Client: Which surface of the target does this minibinder cover?

Consultant: A largely nonpolar patch of a TonB C-terminal domain-containing protein from Sphingomonas, formed by short helices, the loop between them and the end of the chain. Structures and outcomes here are computed, not measured, with each edit's effect inferred from a predicted interface.

Client: The target sequence is: MRYRILPAALIAIASAQPALARHHARPPQPAEDPASWLGAMDYPPAAMRMAEQGDVAVTLAVDEQGRVTGCRIEHSSGFADLDAGTCLRLSRRAHFQPAIDAQGQPTAGVYPRTVRWRLPG

The starting binder is: RRRRRLSRRRRRRLRRRARRLLRWLDRQAGPNGPFFRGLDPNDRRRYRRIRRWLTDDDHQETAVLMIEYFIRQARRRGRPPDLFELLEHLLPR

Predicted structure:
């Protein structure tokens, strides 16, 4: 229980949720349109030279200031250049409103993102 | 020293490729090009942005590789490269 003040009715309820947490708690929110984080010029040059394309799914770790502090690859594109390039570039470009805990305070959180690397034509 | 020498030669080749692409781009969308009158203000900004990438040390390699790839694909399909398709891919609205 993170929230100290609970209604008496919650004493009878298991762990399904704190209704109070749903009023205040939320995951990190992008500070800008996530589509703007990466553009065509962010294509990793090594991947471009090899004409590598694919999707990279990551989970970003976000601190209580809304900054990216980590990047975990959840689904590989099959190309190391695209995988590493995704984490490197999102860590530099993505900014967030931090997660909010059950007490309404900024806290660390995670944000899932899939980046699609496609070449023209 | 060997790494530095290869970097300079690669840099010179990249600049030559970029100049070739700039000439191609300006022939299409420059004042005397067939698309000049068809560019609205947003398309002119996107054209200028691509020109800037081709001269910018940080973006030049990626810009050259992307545009050369686009031109090769158009040629493989038997079509002239379409500037508006390129603008939409590199700088979508």
């Amino acid at each position: 229980m993170r929230y100290r003040i609970l209604p008496a009715a919650l004493i009878a309820i298991a762990s399904a949720q704190p209704a109070l947490a749903r009023h205040h708690a939320r995951p990190p929110q992008p500070a800008e349109d996530p589509a703007s984080w990466l553009g065509a010029m962010d294509y990793p040059p090594a991947a471009m030279r090899m004409a590598e394309q694919g999707d990279v799914a990551v989970t970003l770790a976000v601190d209580e200031q809304g900054r990216v502090t980590g990047c975990r690859i959840e689904h590989s594109s099959g190309f190391a250049d695209l995988d590493a390039g995704t984490c490197l570039r999102l860590s530099r470009r993505a900014h967030f409103q931090p997660a909010i805990d059950a007490q309404g305070q900024p806290t660390a959180g995670v944000y899932p993102r899939t980046v699609r690397w496609r070449l023209p034509g | 020293r060997r790494r530095r020498r290869l970097s300079r030669r690669r840099r010179r080749r990249l600049r030559r490729r970029a100049r070739r692409l700039l000439r191609w781009l300006d022939r299409q969308a420059g004042p005397n090009g067939p698309f000049f009158r068809g560019l609205d203000p947003n398309d002119r900004r996107r054209y200028r942005r691509i020109r800037r990438w081709l001269t910018d040390d940080d973006h030049q390699e990626t810009a050259v590789l992307m545009i050369e790839y686009f031109i090769r694909q158009a040629r493989r399909r038997g079509r002239p490269p379409d500037l508006f398709e390129l603008l939409e891919h590199l700088l979508p609205r």

Could L21A+F84L give the binder a tighter hold on the target?

Consultant: Yes, a tighter hold is predicted. Neither position, in binder helices 1 and 4, touches the target steadily before or after. Binder F70 gains contact with target G121, but the cause of the improvement is unclear. This mutant becomes the working design, the base for further edits.

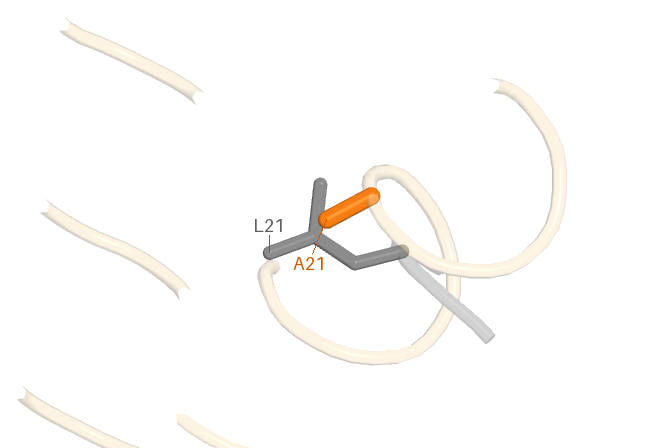
L21A, with no target residue near enough to draw; close-ups show old side chains in gray, new ones in orange and target residues in blue. Only one of the repeated predictions is pictured each time, with dashes for its possible hydrogen bonds; a bond that most other predictions lack is treated as absent in the text.

Client: What consequence does W53Y+M66W have for binding?

Consultant: Predicted binding becomes stronger. Binder position 53, in helix 2, stays against target M41. In helix 3, W66 keeps methionine's contacts with target Y43, M48, L119 and P120, and adds A40, including a backbone hydrogen bond. Tryptophan's broad ring and NH plausibly suit this patch, though this mutant cannot separate the edits. Both join the working design.

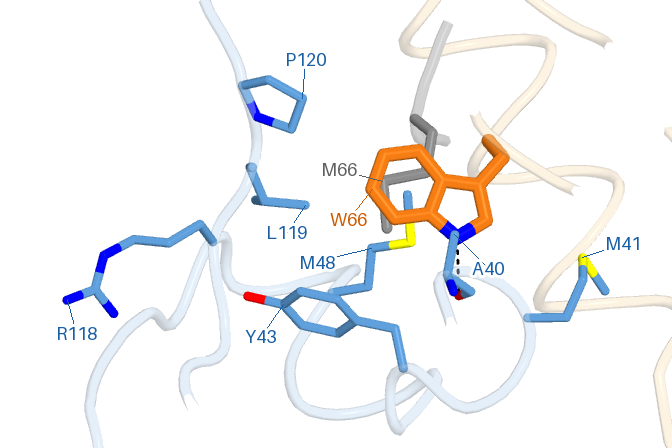
M66W among target A40, M41, Y43, M48, R118, L119 and P120.

Client: True or false: W66I would cost the binder some binding.

Consultant: True, and the predicted loss is large. Isoleucine still meets target A40, M48 and P120, but loses Y43, L119 and the hydrogen bond. A short, branched chain probably cannot span this patch. W66 stays.

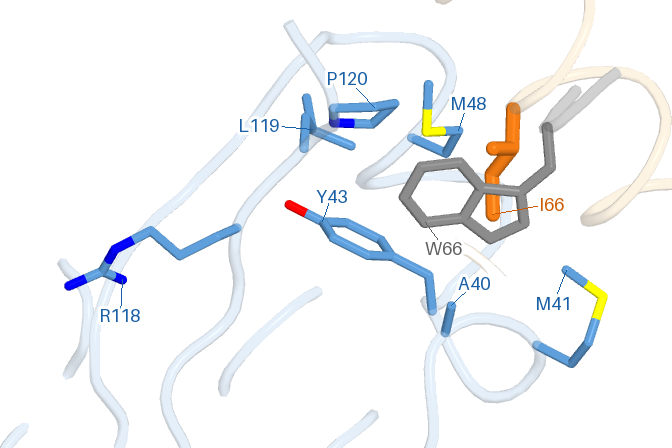
W66I with target A40, M41, Y43, M48, R118, L119 and P120.

Client: Could R10K tighten the hold?

Consultant: No, the modelled hold stays similar. This helix 1 position keeps its positive charge and has no steady target contact either way. The edit is not kept.

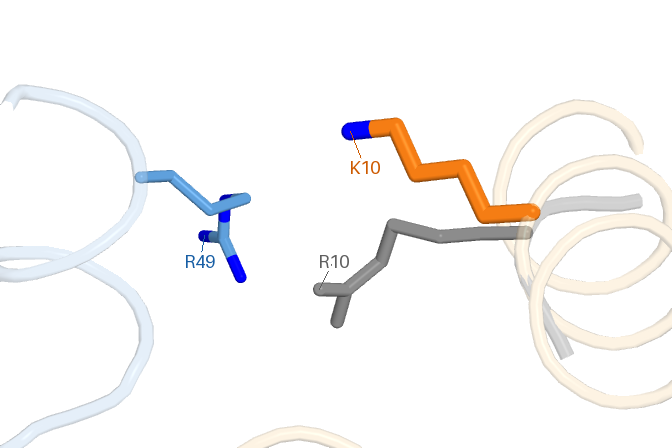
R10K and target R49.

Client: What does L65Y do to binding?

Consultant: Predicted binding becomes weaker. Leucine, in helix 3, lies against target P45, M48 and R49; tyrosine meets M48 and L119 instead. The binder shifts, and its W66 loses target Y43, so the larger ring may disturb its neighbours' fit. L65 stays.

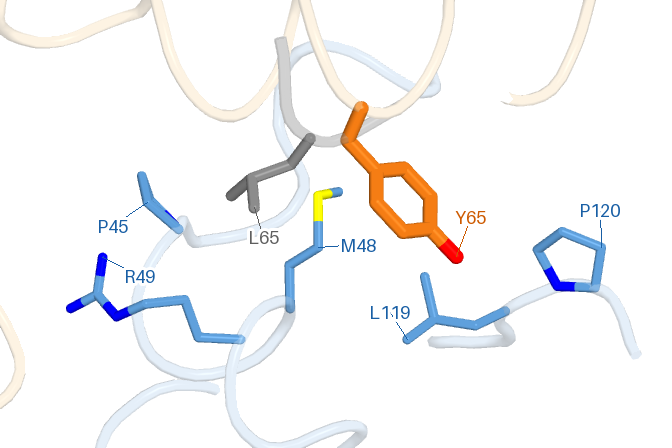
L65Y with target P45, M48, R49, L119 and P120.

Client: True or false: E61M would cost some binding.

Consultant: False; it gains binding in the prediction. Glutamate, in helix 3, touches target P45 and forms a salt bridge with R49. Methionine gives these up to lie against M48 and R49, perhaps exploiting the nonpolar stretch of the arginine side chain. The binder also shifts: its T62 loses a hydrogen bond to target Y43's backbone but reaches M48, and its D58 reaches P45. M61 joins the working design.

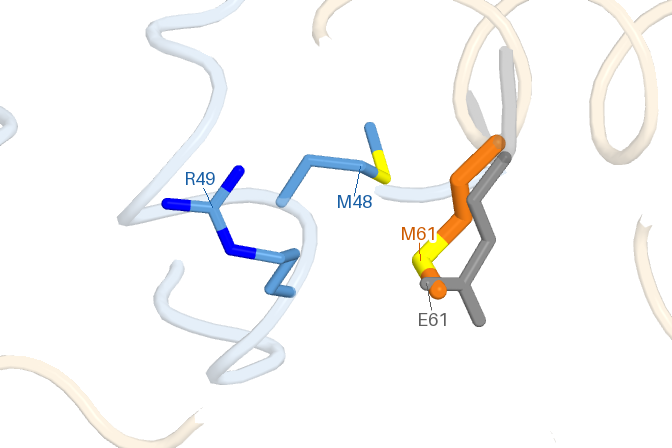
E61M beside target M48 and R49, with the old binder laid onto the new pose.

Client: Could T62D give a tighter hold?

Consultant: No, a far looser hold is predicted. Threonine, in helix 3, sits against target M41 and M48; with aspartate, the binder cannot be placed reliably. Burying a charge between methionines is probably costly. T62 stays.

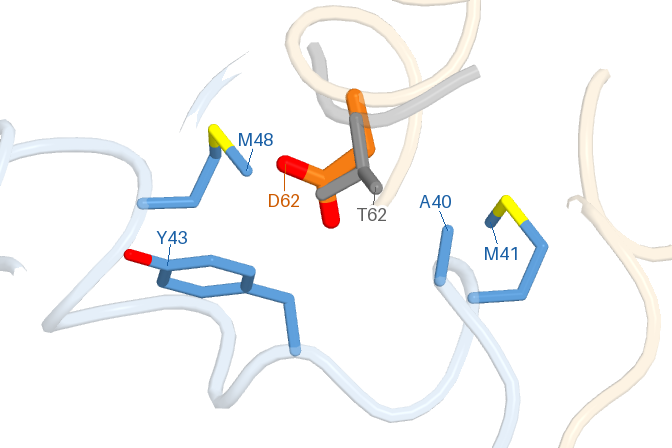
T62D laid onto the earlier pose, with target A40, M41, Y43 and M48.

Client: What consequence does R4M+R93L have?

Consultant: Modelled binding weakens. Near the binder's start, M4 keeps arginine's contact with target M50 and adds a backbone hydrogen bond to target R49. At the other end, binder R93 rests against the target's own R93, whereas leucine only grazes target S36. Removing the like-charge pairing also removes a contact, but neither edit can be singled out. Both are dropped.

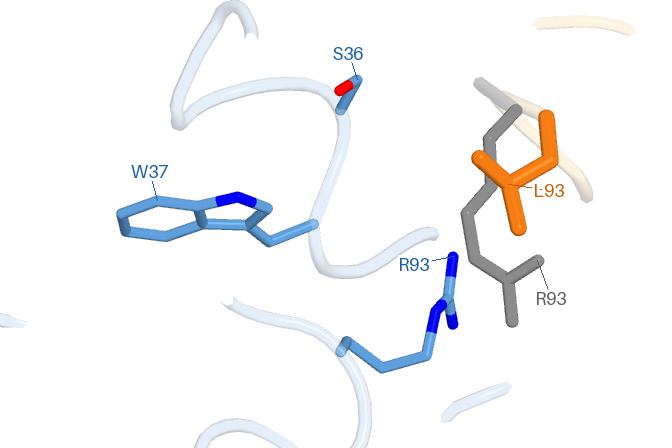
Binder R93L with target S36, W37 and R93.

Client: True or false: H89E+L90I would cost some binding.

Consultant: True, a large loss is predicted. These helix 4 residues hydrogen-bond backbone to backbone with the target, H89 to A40 and L90 to A40 and M41. The mutant loses those bonds, although I90 still touches M41, and binder P92 leaves target L38 and G39. Side chains can evidently affect backbone pairing, but either edit could be responsible. Neither is kept.

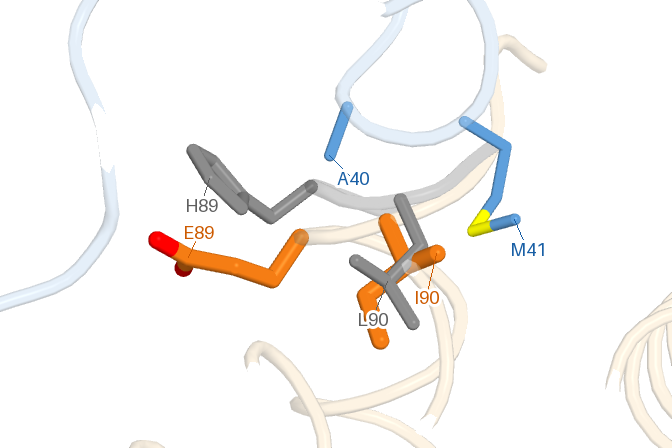
H89E+L90I with target A40 and M41.

Client: Could W66M tighten the hold?

Consultant: No, the predicted hold is far looser. Tryptophan now covers target A40, L119 and P120; methionine touches A40, M41, M48 and P120, losing L119. As with isoleucine, nonpolar character alone seems no substitute for the broad, rigid ring. W66 stays.

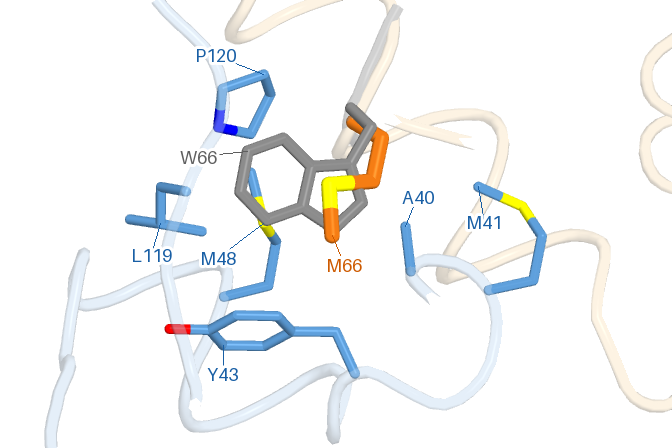
W66M with target A40, M41, Y43, M48, L119 and P120, the old binder laid onto the new pose.

Client: How does A63S+L91F affect binding?

Consultant: Predicted binding becomes much weaker. Binder A63, in helix 3, and L91, in the tail, both touch target M41, and the mutant has no reliable placement. Added polarity, added bulk or both may spoil that fit. Both edits are dropped.

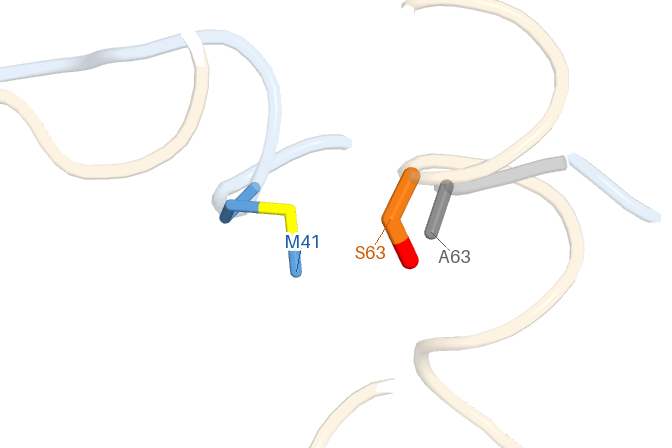
A63S and target M41.

Client: True or false: R72L would cost some binding.

Consultant: False; predicted binding is retained at about the same level. Neither side chain at this helix 3 position contacts the target steadily, which may explain the indifference. R72 stays.

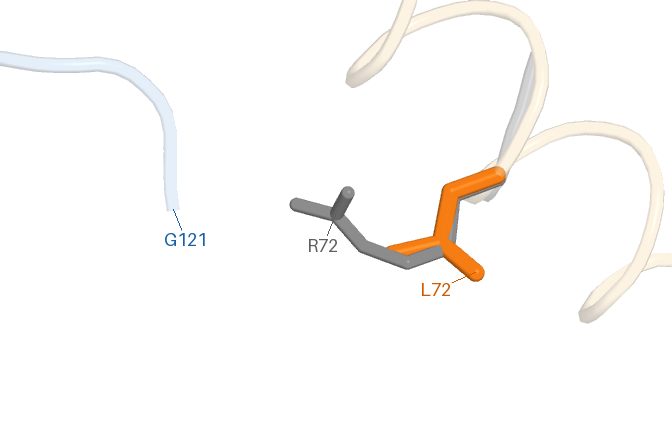
R72L and target G121.

Client: Could M61E+W66M give a tighter hold?

Consultant: No, the modelled hold is far looser. The binder shifts, E61 regains its salt bridge with target R49, and M66 touches target Y43, M48, L119 and P120, while binder A63 loses target M41. W66M alone is already very costly, and restoring the salt bridge does not rescue it. The working design is unchanged.

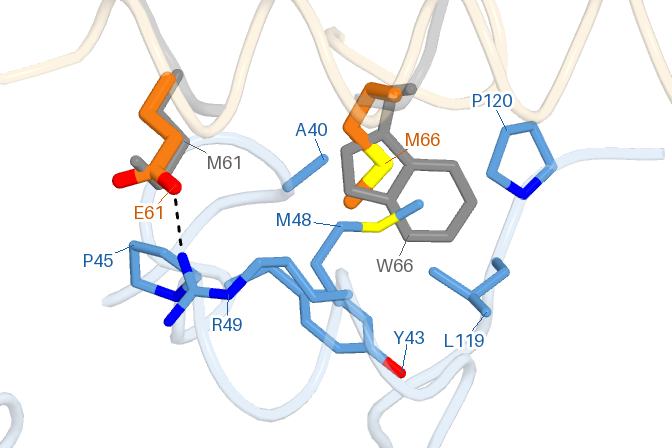
M61E+W66M with target A40, Y43, P45, M48, R49, L119 and P120, the old binder laid onto the new pose.

Client: What consequence does R4Q+Y69R have?

Consultant: Binding is predicted to weaken. Binder Q4 still touches target M50. In helix 3, Y69 covers target P120 and G121, whereas arginine keeps only P120, and binder D58 gains a salt bridge with target R49. Aromatic rings often sit well against proline, though Y69R is not isolated here. Neither edit is kept.

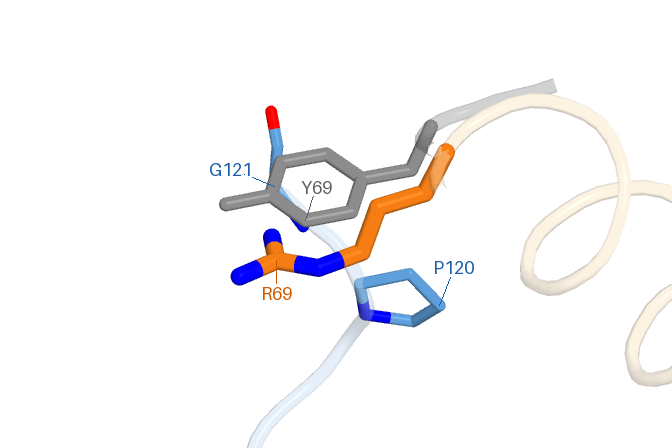
Y69R with target P120 and G121.

Client: True or false: T62L would cost some binding.

Consultant: True, with a large predicted loss. Leucine keeps target M41 and M48 and adds Y43, but binder H59 loses target M41 and binder H89 loses its backbone bond to target A40. Since aspartate also fares badly, this site seems to need threonine's compact, uncharged shape. T62 stays.

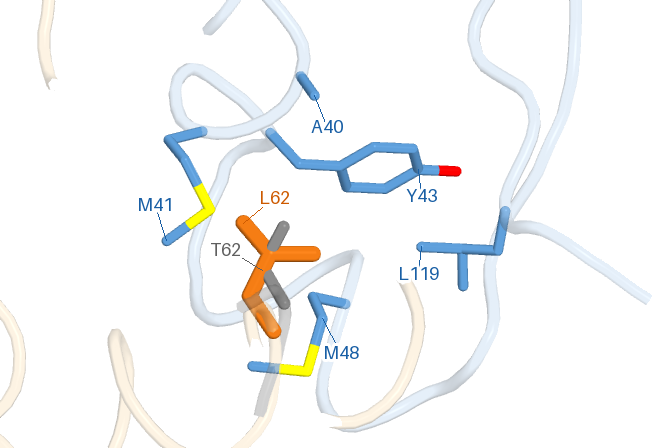
T62L with target A40, M41, Y43, M48 and L119.

Client: Could R3I tighten the hold?

Consultant: No, the predicted hold stays similar. Arginine, near the binder's start, only brushes target A46 and R49, and isoleucine brushes R49, so little seems at stake. It is not kept.

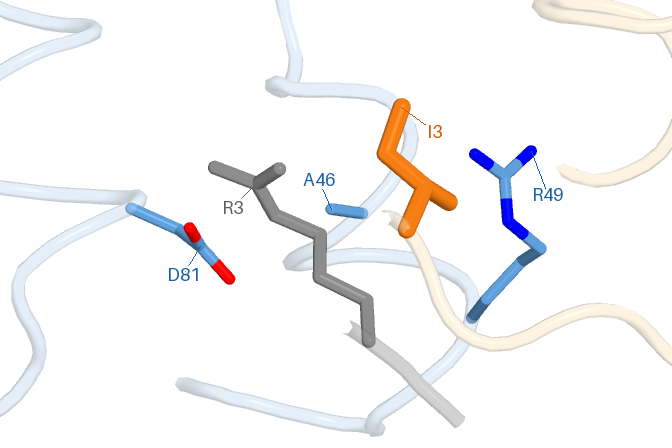
R3I with target A46, R49 and D81.

Client: Which design comes out best overall?

Consultant: The one carrying L21A+W53Y+E61M+M66W+F84L. It is predicted to bind far better than the start, with a confidently modelled interface.

Its sequence is: RRRRRLSRRRRRRLRRRARRALRWLDRQAGPNGPFFRGLDPNDRRRYRRIRRYLTDDDHQMTAVLWIEYFIRQARRRGRPPDLLELLEHLLPR

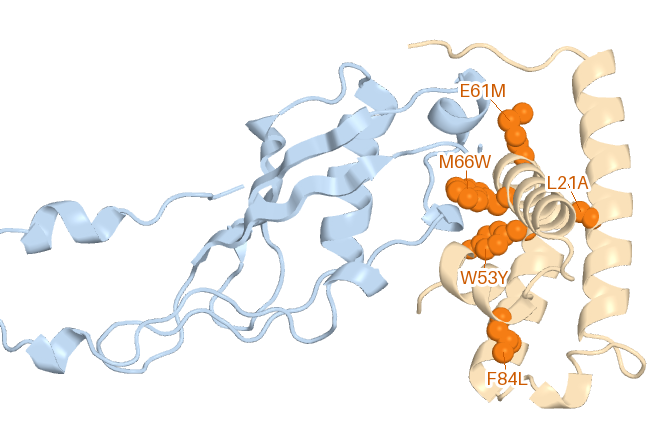
The final complex, with the target pale blue, the binder pale orange and side chains that differ from the start as orange spheres.

Client: So what does this target want from a binder?

Consultant: The predictions favor a closely fitted, mostly nonpolar face on helix 3: tryptophan at 66 over target A40, L119 and P120, compact threonine at 62 against target M41 and M48, and methionine at 61 along target M48 and R49. They favor leucine over tyrosine at 65 and, less certainly, tyrosine at 69 by the target's end. Binder Y53, H59, A63, L90 and L91 surround target M41, while binder H89 and L90 pair with the target backbone, although their individual contributions remain unresolved.

The predictions argue against losing the ring at 66, adding charge or bulk at 62, crowding target M41 or disturbing that backbone pairing. They put the fit of this face ahead of a salt bridge to target R49.